Client: The target is a bacterial RCK N-terminal domain-containing protein: MGDANRNVEFARFIVRQFPRARTVLVVADGKGELSRKLANRGLRVRVIEARPRFSGRAHKHLDYRRGTFTRDTPITEDLVVAMHPDEATAEVILAARAQRKPFAVVPCCHKGDPAISGGVSNYEGWLRRLVSLWPPMQEGALHIQGRNRVLYRRSV

The starting antibody Fv, numbered sequentially along each chain, is: VH: EVQLVESGGGLVQPGGSLRLSCAASGFTLGDDQMHWVRQAPGKGLEWVASIHQYNDKTSYADSVKGRFTISADTSKNTAYLQMNSLRAEDTAVYYCARGIQPNYSINNNETDSAYWGQGTLVTVSS VL: DIQMTQSPSSLSASVGDRVTITCRASQSIDGDLAWYQQKPGKAPKLLIYSASTLLSGVPSRFSGSRSGTDFTLTISSLQPEDFATYYCQQEYELYTFGQGTKVEIK

Co-folded model of the target and the binder:
Amino acid sequence: MGDANRNVEFARFIVRQFPRARTVLVVADGKGELSRKLANRGLRVRVIEARPRFSGRAHKHLDYRRGTFTRDTPITEDLVVAMHPDEATAEVILAARAQRKPFAVVPCCHKGDPAISGGVSNYEGWLRRLVSLWPPMQEGALHIQGRNRVLYRRSV
Amino acid sequence: EVQLVESGGGLVQPGGSLRLSCAASGFTLGDDQMHWVRQAPGKGLEWVASIHQYNDKTSYADSVKGRFTISADTSKNTAYLQMNSLRAEDTAVYYCARGIQPNYSINNNETDSAYWGQGTLVTVSS
Amino acid sequence: DIQMTQSPSSLSASVGDRVTITCRASQSIDGDLAWYQQKPGKAPKLLIYSASTLLSGVPSRFSGSRSGTDFTLTISSLQPEDFATYYCQQEYELYTFGQGTKVEIK
Repeated sequence: MGDANRNVEFARFIVRQFPRARTVLVVADGKGELSRKLANRGLRVRVIEARPRFSGRAHKHLDYRRGTFTRDTPITEDLVVAMHPDEATAEVILAARAQRKPFAVVPCCHKGDPAISGGVSNYEGWLRRLVSLWPPMQEGALHIQGRNRVLYRRSV
Repeated sequence: EVQLVESGGGLVQPGGSLRLSCAASGFTLGDDQMHWVRQAPGKGLEWVASIHQYNDKTSYADSVKGRFTISADTSKNTAYLQMNSLRAEDTAVYYCARGIQPNYSINNNETDSAYWGQGTLVTVSS
Repeated sequence: DIQMTQSPSSLSASVGDRVTITCRASQSIDGDLAWYQQKPGKAPKLLIYSASTLLSGVPSRFSGSRSGTDFTLTISSLQPEDFATYYCQQEYELYTFGQGTKVEIK
């Protein structure tokens, strides 16, 4: 099971790749595990989650809210991030592009966005489509099992 | 090549002060977490202090809080541990350490790394 | 404060043995746990971070696992160079070490 390691590894990635960020918007963080780890590492965290399942400790720097993230959602934070956000993957990239915000996203391909995917059904093909939304885009691999590719951009 | 070299250890009387230095090479200090960890003779490892990604955000073990100060000077690429009001139980080898540096590159043969200095001995004795 | 209780404090084993060392956190630390190896007169070496991620260059006979607040370091087939003291360290809140486990030749 890689779920517990996903959040730890992505939090580590975020802190090391965006060392000057102080505020972060987290999209689609279910139980709030990623967001709590980021808050514990000293960031001020806002969460937008369509299907809230928040569990665990409250944190004074963590603001978790129900909502639907779209490309038009204002990003007031230093960066926007998402771990396996399903249908919100492309919306995060497009919102970050429009608002010139750094971002990091770890996509999955099982429920891709049909409007963006154009019928592509494999993981690598999906990644290529996402990268094309805002080049140049940096790519990495988290040290976790499964869908571990991270797409990100530090310079805007 | 990444290296960390501690210096400034020595013999000091109780109540005295020492300043340890950790000279870093092969990377730029300031964007990483840096740690001081000590080991009393024949004993286990004890975390002492850390300075993290904000450069002025510091944390301390309860045993040294109020007496020790961690800092960094990015112009000299050096971290410091100022130790005041020293006690016999502060006698230890003091290591500096750079936090884990994972390699996230897909197209690169670079590897994960973590670095420790070889330590500097502090002896607090009458 | 998070306390890390490591067990056993020492053990004797033969080359080829499977060795298991445990570390228990006094509260949840998620997966924010590292394992270190230290030989006499040397600085510690990081083996595992994030509970189960092997540092590059660490032999695959080392593995880490987690169940709740219990963390385990396993050496699947002990080698002569593995006789050392092993420490866990939590990184969830501050950076507390366990007291160590000395692995000695039987």

Consultant: All structures and binding changes discussed here are predictions, not measurements.

Client: What does HC Y104R/LC E91L do?

Consultant: It is predicted to diminish binding sharply. HC Y104, in CDR-H3, rests against target F13 and L142, while LC E91 forms a salt bridge with target R12. No reliable complex emerges for this candidate, and neither mutation can be singled out.

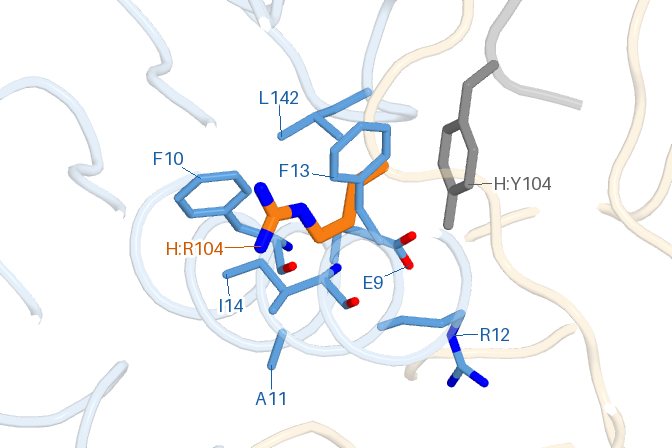
HC Y104R is overlaid on the earlier pose near target F13 and L142, with old side chain gray, new orange and target blue. Only one of the repeated predictions is pictured each time, with dashes for its possible hydrogen bonds; only those that persist from model to model count as bonds in the text.

Client: And HC Y104D/LC S50M?

Consultant: The calculation strongly disfavors it, and the binding geometry is uncertain. Aspartate may suit the greasy patch around HC Y104 poorly, and methionine lacks the hydroxyl of LC S50, which hydrogen-bonds to target E9 and R12.

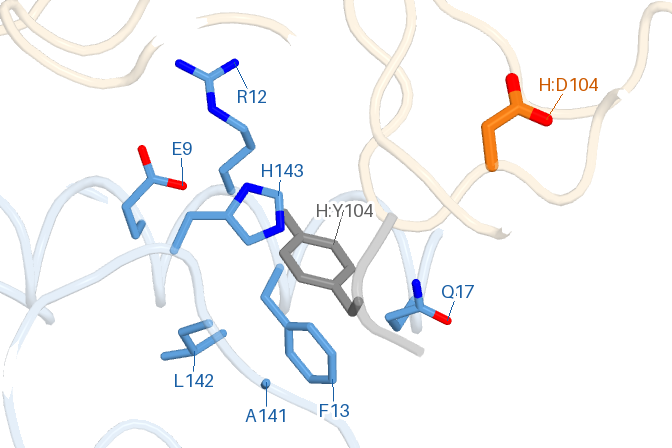
HC Y104D is overlaid on the earlier pose near target F13 and L142.

Client: How about HC N103S/LC Y49A?

Consultant: Predicted binding is greatly reduced. HC S103 keeps the backbone hydrogen bond to target H143. Framework residue LC Y49 leans on target R12 and hydrogen-bonds to H143; alanine does neither, making it the likelier cause.

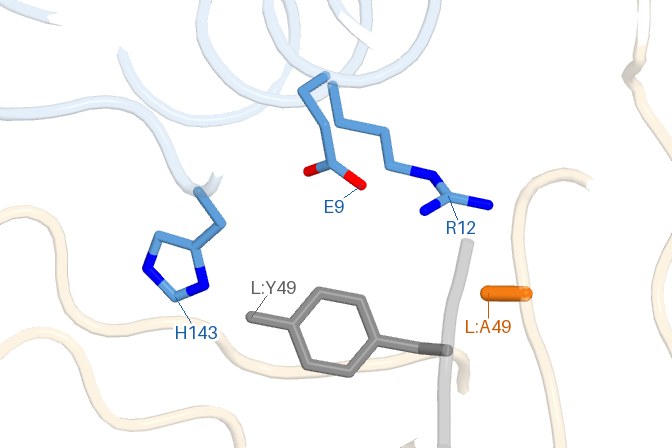
LC Y49A is shown with target R12 and H143.

Client: What about HC D31L/Y104N?

Consultant: This candidate is much less likely to bind, by the model, and has no dependable placement. Leucine cannot reproduce HC D31's salt bridge with target R20, and the ring at HC 104 is gone too.

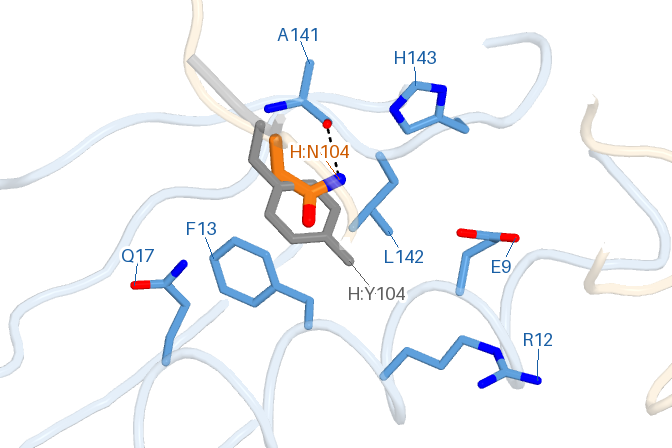
HC Y104N is shown with target F13 and L142.

Client: And LC Y92K, in CDR-L3?

Consultant: Predicted binding is reduced. Tyrosine grazes target R36 and N40, lysine only N40, and packing around target R12 loosens. A positive charge is probably unwelcome near this basic helix.

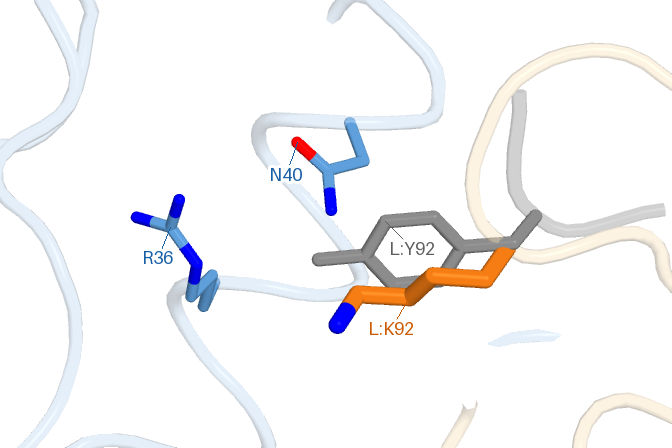
LC Y92K is shown with target R36 and N40.

Client: What comes of HC Y54R/LC S50E?

Consultant: It is heavily disfavored by the calculation. HC R54 hydrogen-bonds to the target backbone at V15, P19 and A21, where tyrosine made little contact. LC E50 pairs with target R12 but crowds the like-charged E9, and other packing on R12 disappears. Those costs may outweigh the new bonds.

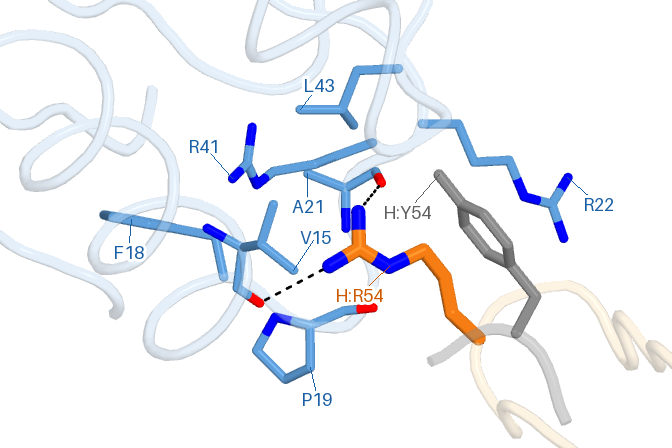
HC Y54R is shown with target V15, P19 and A21.

Client: And HC Y54G/E110D?

Consultant: Predicted binding is improved, so this becomes the working design. HC 54 only skims the target before and after, and HC 110 makes no lasting contact. However, HC H52 now rests on target P19, and HC D56 forms a salt bridge with target R22. Removing the ring may let CDR-H2 settle closer, though neither mutation is isolated.

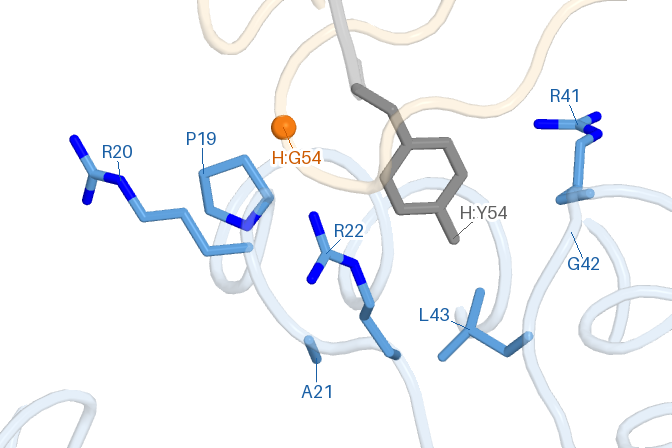
HC Y54G is shown with target P19, R20 and R22.

Client: Does HC S105G matter?

Consultant: Predicted binding is about the same, so it is not kept. Serine and glycine both just brush target A141, suggesting the hydroxyl contributes little.

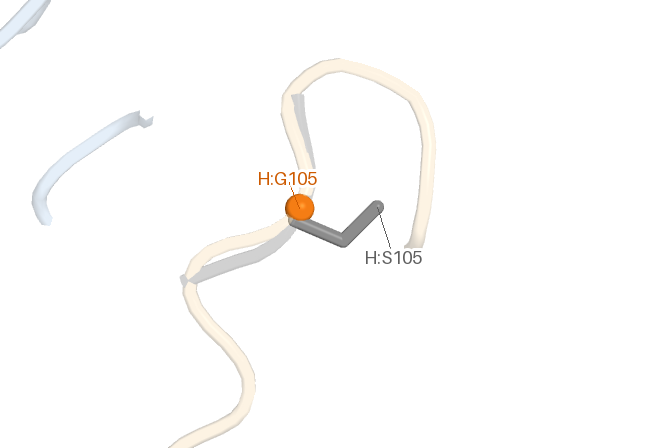
HC S105G is shown with no target residue close enough to draw.

Client: What about HC P102L?

Consultant: The calculation has no real preference, and proline stays. Leucine preserves the packing on target R12 and reaches H143, but LC S52 loses its hydrogen bond to target N5, perhaps an even trade.

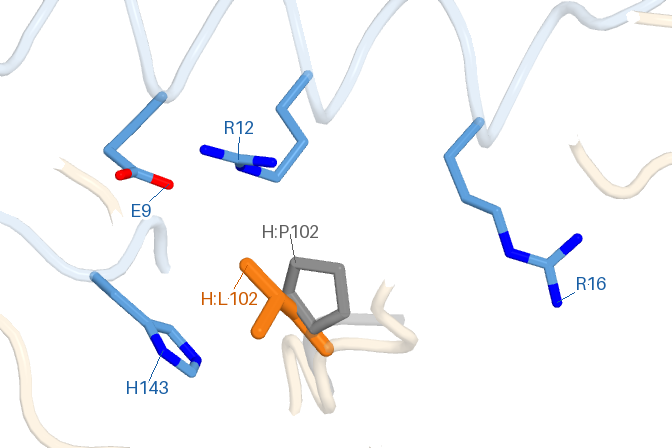
HC P102L is shown with target R12 and H143.

Client: And LC Y49L/S50T?

Consultant: The pair is predicted to diminish binding greatly. LC L49 loses tyrosine's hydrogen bond to target H143. LC T50 still bonds to target E9, but no longer to N5 or R12. Even modest substitutions seem to upset this polar network.

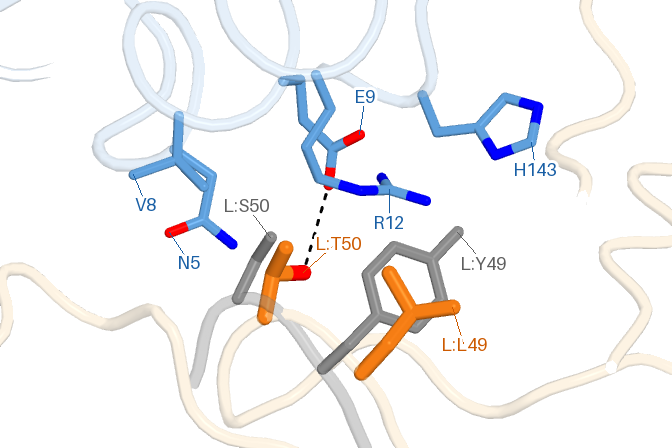
LC Y49L/S50T is shown with target N5, E9, R12 and H143.

Client: How does LC Y92E fare?

Consultant: It is predicted to boost binding and joins the working design. Tyrosine by now hydrogen-bonds to target R36; glutamate forms salt bridges with both R36 and K37 while keeping the backbone bond to N40. Given the opposite result with lysine, charge complementarity is the likely reason.

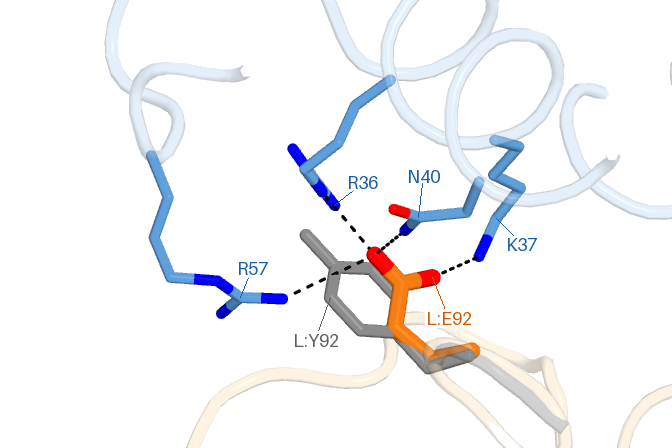
LC Y92E is shown with target R36, K37 and N40.

Client: What about HC D56L/Y104L?

Consultant: By the model, it is less likely to bind. HC L56 still lies against target R22 but cannot form the salt bridge. HC L104 retains target F13 and the backbone bond to A141, yet shifts from L142 and H143 toward R16 and Q17. Either change could be responsible.

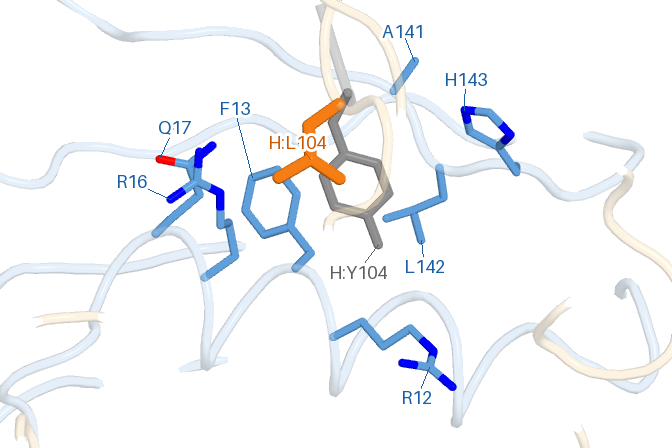
HC Y104L is shown with target F13, R16, Q17 and L142.

Client: And LC S50F?

Consultant: Predicted binding is essentially unchanged, so serine stays. The ring gives up hydrogen bonds to target E9 and R12 but lies across V8, E9 and R12, which apparently compensates.

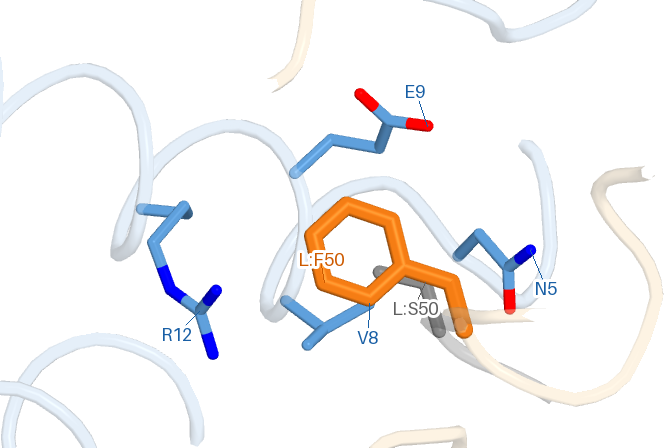
LC S50F is shown with target V8, E9 and R12.

Client: What does HC G54D do?

Consultant: The calculation disfavors it. Aspartate merely grazes target R22, without a salt bridge, while HC N55 and K57 lose hydrogen bonds to the backbone of target R41 and N40. A side chain here may disturb the loop's fit.

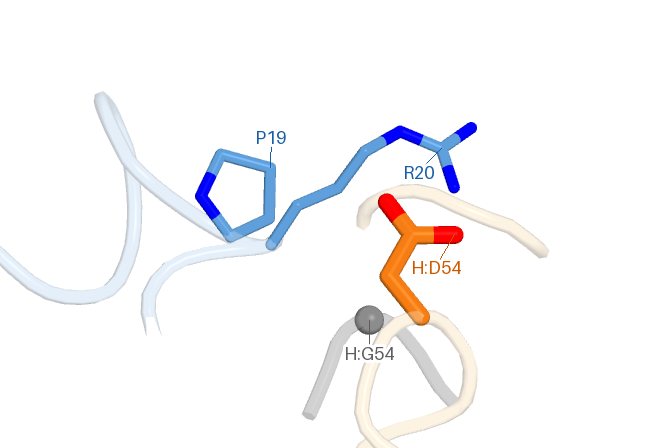
HC G54D is shown with target P19 and R20.

Client: And HC N55R/K57F?

Consultant: The calculation favors it, and both mutations enter the working design. HC R55 exchanges a hydrogen bond to target R41's backbone for bonds to the backbone of F18 and A21, and rests on G42 and L43. HC F57 trades its bond to target N40 for packing along N40, R41 and G42. The longer reach and broader surface plausibly help, though their shares are unknown.

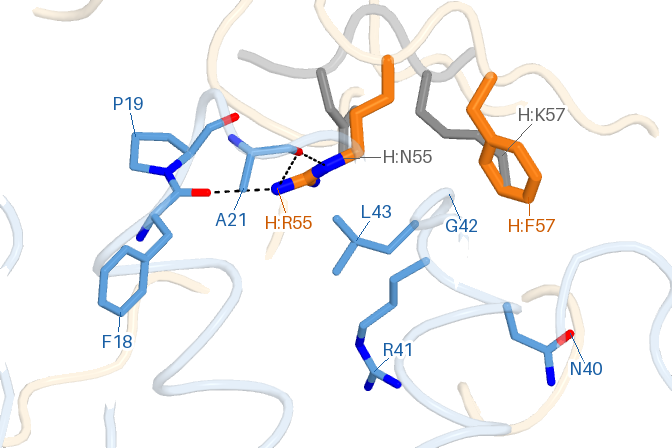
HC N55R/K57F is shown with target F18, A21, N40 and G42.

Client: What about LC Y49E/S50D?

Consultant: Predicted binding is reduced by a wide margin. Both acids form salt bridges with target R12, but LC Y49's packing and LC S50's hydrogen bonds to N5 and E9 are lost. LC D50 also sits near target E9, so repulsion may contribute, as with LC S50E.

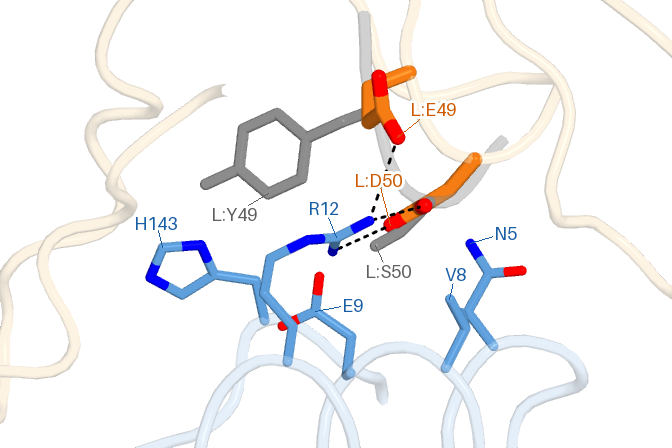
LC Y49E/S50D is shown with target E9 and R12.

Client: And LC S50G?

Consultant: It is predicted to diminish binding. Glycine keeps the backbone bond to target N5 but loses the contacts with E9 and R12. Unlike phenylalanine, it offers no packing in return, which probably explains the difference.

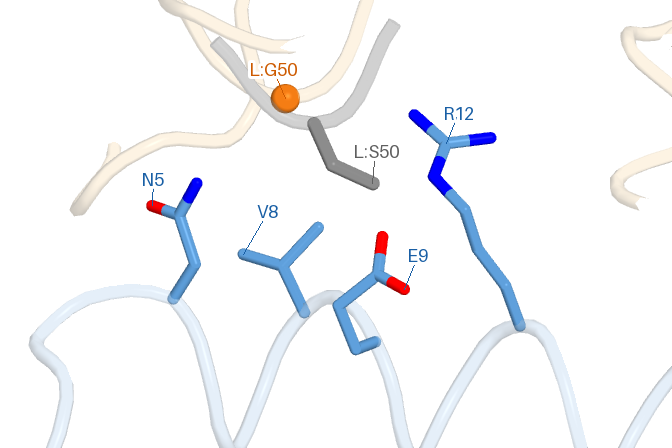
LC S50G is shown with target N5, E9 and R12.

Client: Which design is best overall?

Consultant: The working design, carrying HC Y54G/N55R/K57F/E110D and LC Y92E. Its predicted binding is greatly improved over the start, and its interface is modelled with confidence: VH: EVQLVESGGGLVQPGGSLRLSCAASGFTLGDDQMHWVRQAPGKGLEWVASIHQGRDFTSYADSVKGRFTISADTSKNTAYLQMNSLRAEDTAVYYCARGIQPNYSINNNDTDSAYWGQGTLVTVSS VL: DIQMTQSPSSLSASVGDRVTITCRASQSIDGDLAWYQQKPGKAPKLLIYSASTLLSGVPSRFSGSRSGTDFTLTISSLQPEDFATYYCQQEEELYTFGQGTKVEIK

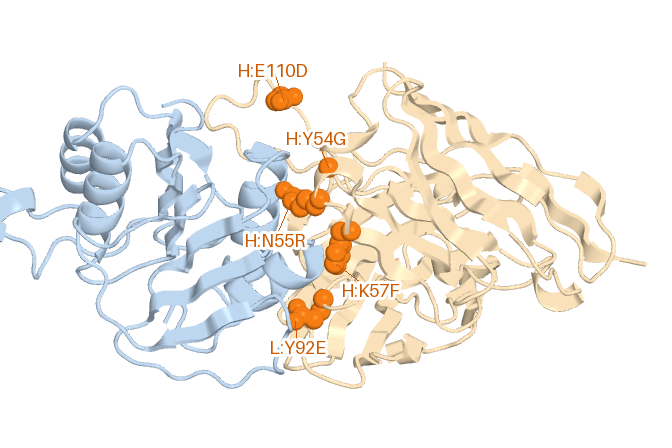
The final complex shows the target in pale blue, the binder in pale orange and mutated side chains as orange spheres.

Client: What does this target want from a binder?

Consultant: The predictions favor acids facing its basic residues: LC E92 at target R36 and K37, LC D32 and E91 at R12, and HC D31 at R20. They favor keeping HC Y104 against target F13 and L142, and LC Y49 against R12, although every replacement of either tyrosine came with another mutation.

In CDR-H2, the favored combination is glycine at HC 54, arginine reaching the target backbone from HC 55, and an aromatic ring at HC 57. LC 50 appears to need a side chain that engages target E9 and R12, whether through serine's hydrogen bonds or phenylalanine's packing.

The predictions argue against lysine at LC 92, aspartate at HC 54 and glycine at LC 50. Acids at LC 50 also look risky, since reaching target R12 from there brings them close to E9.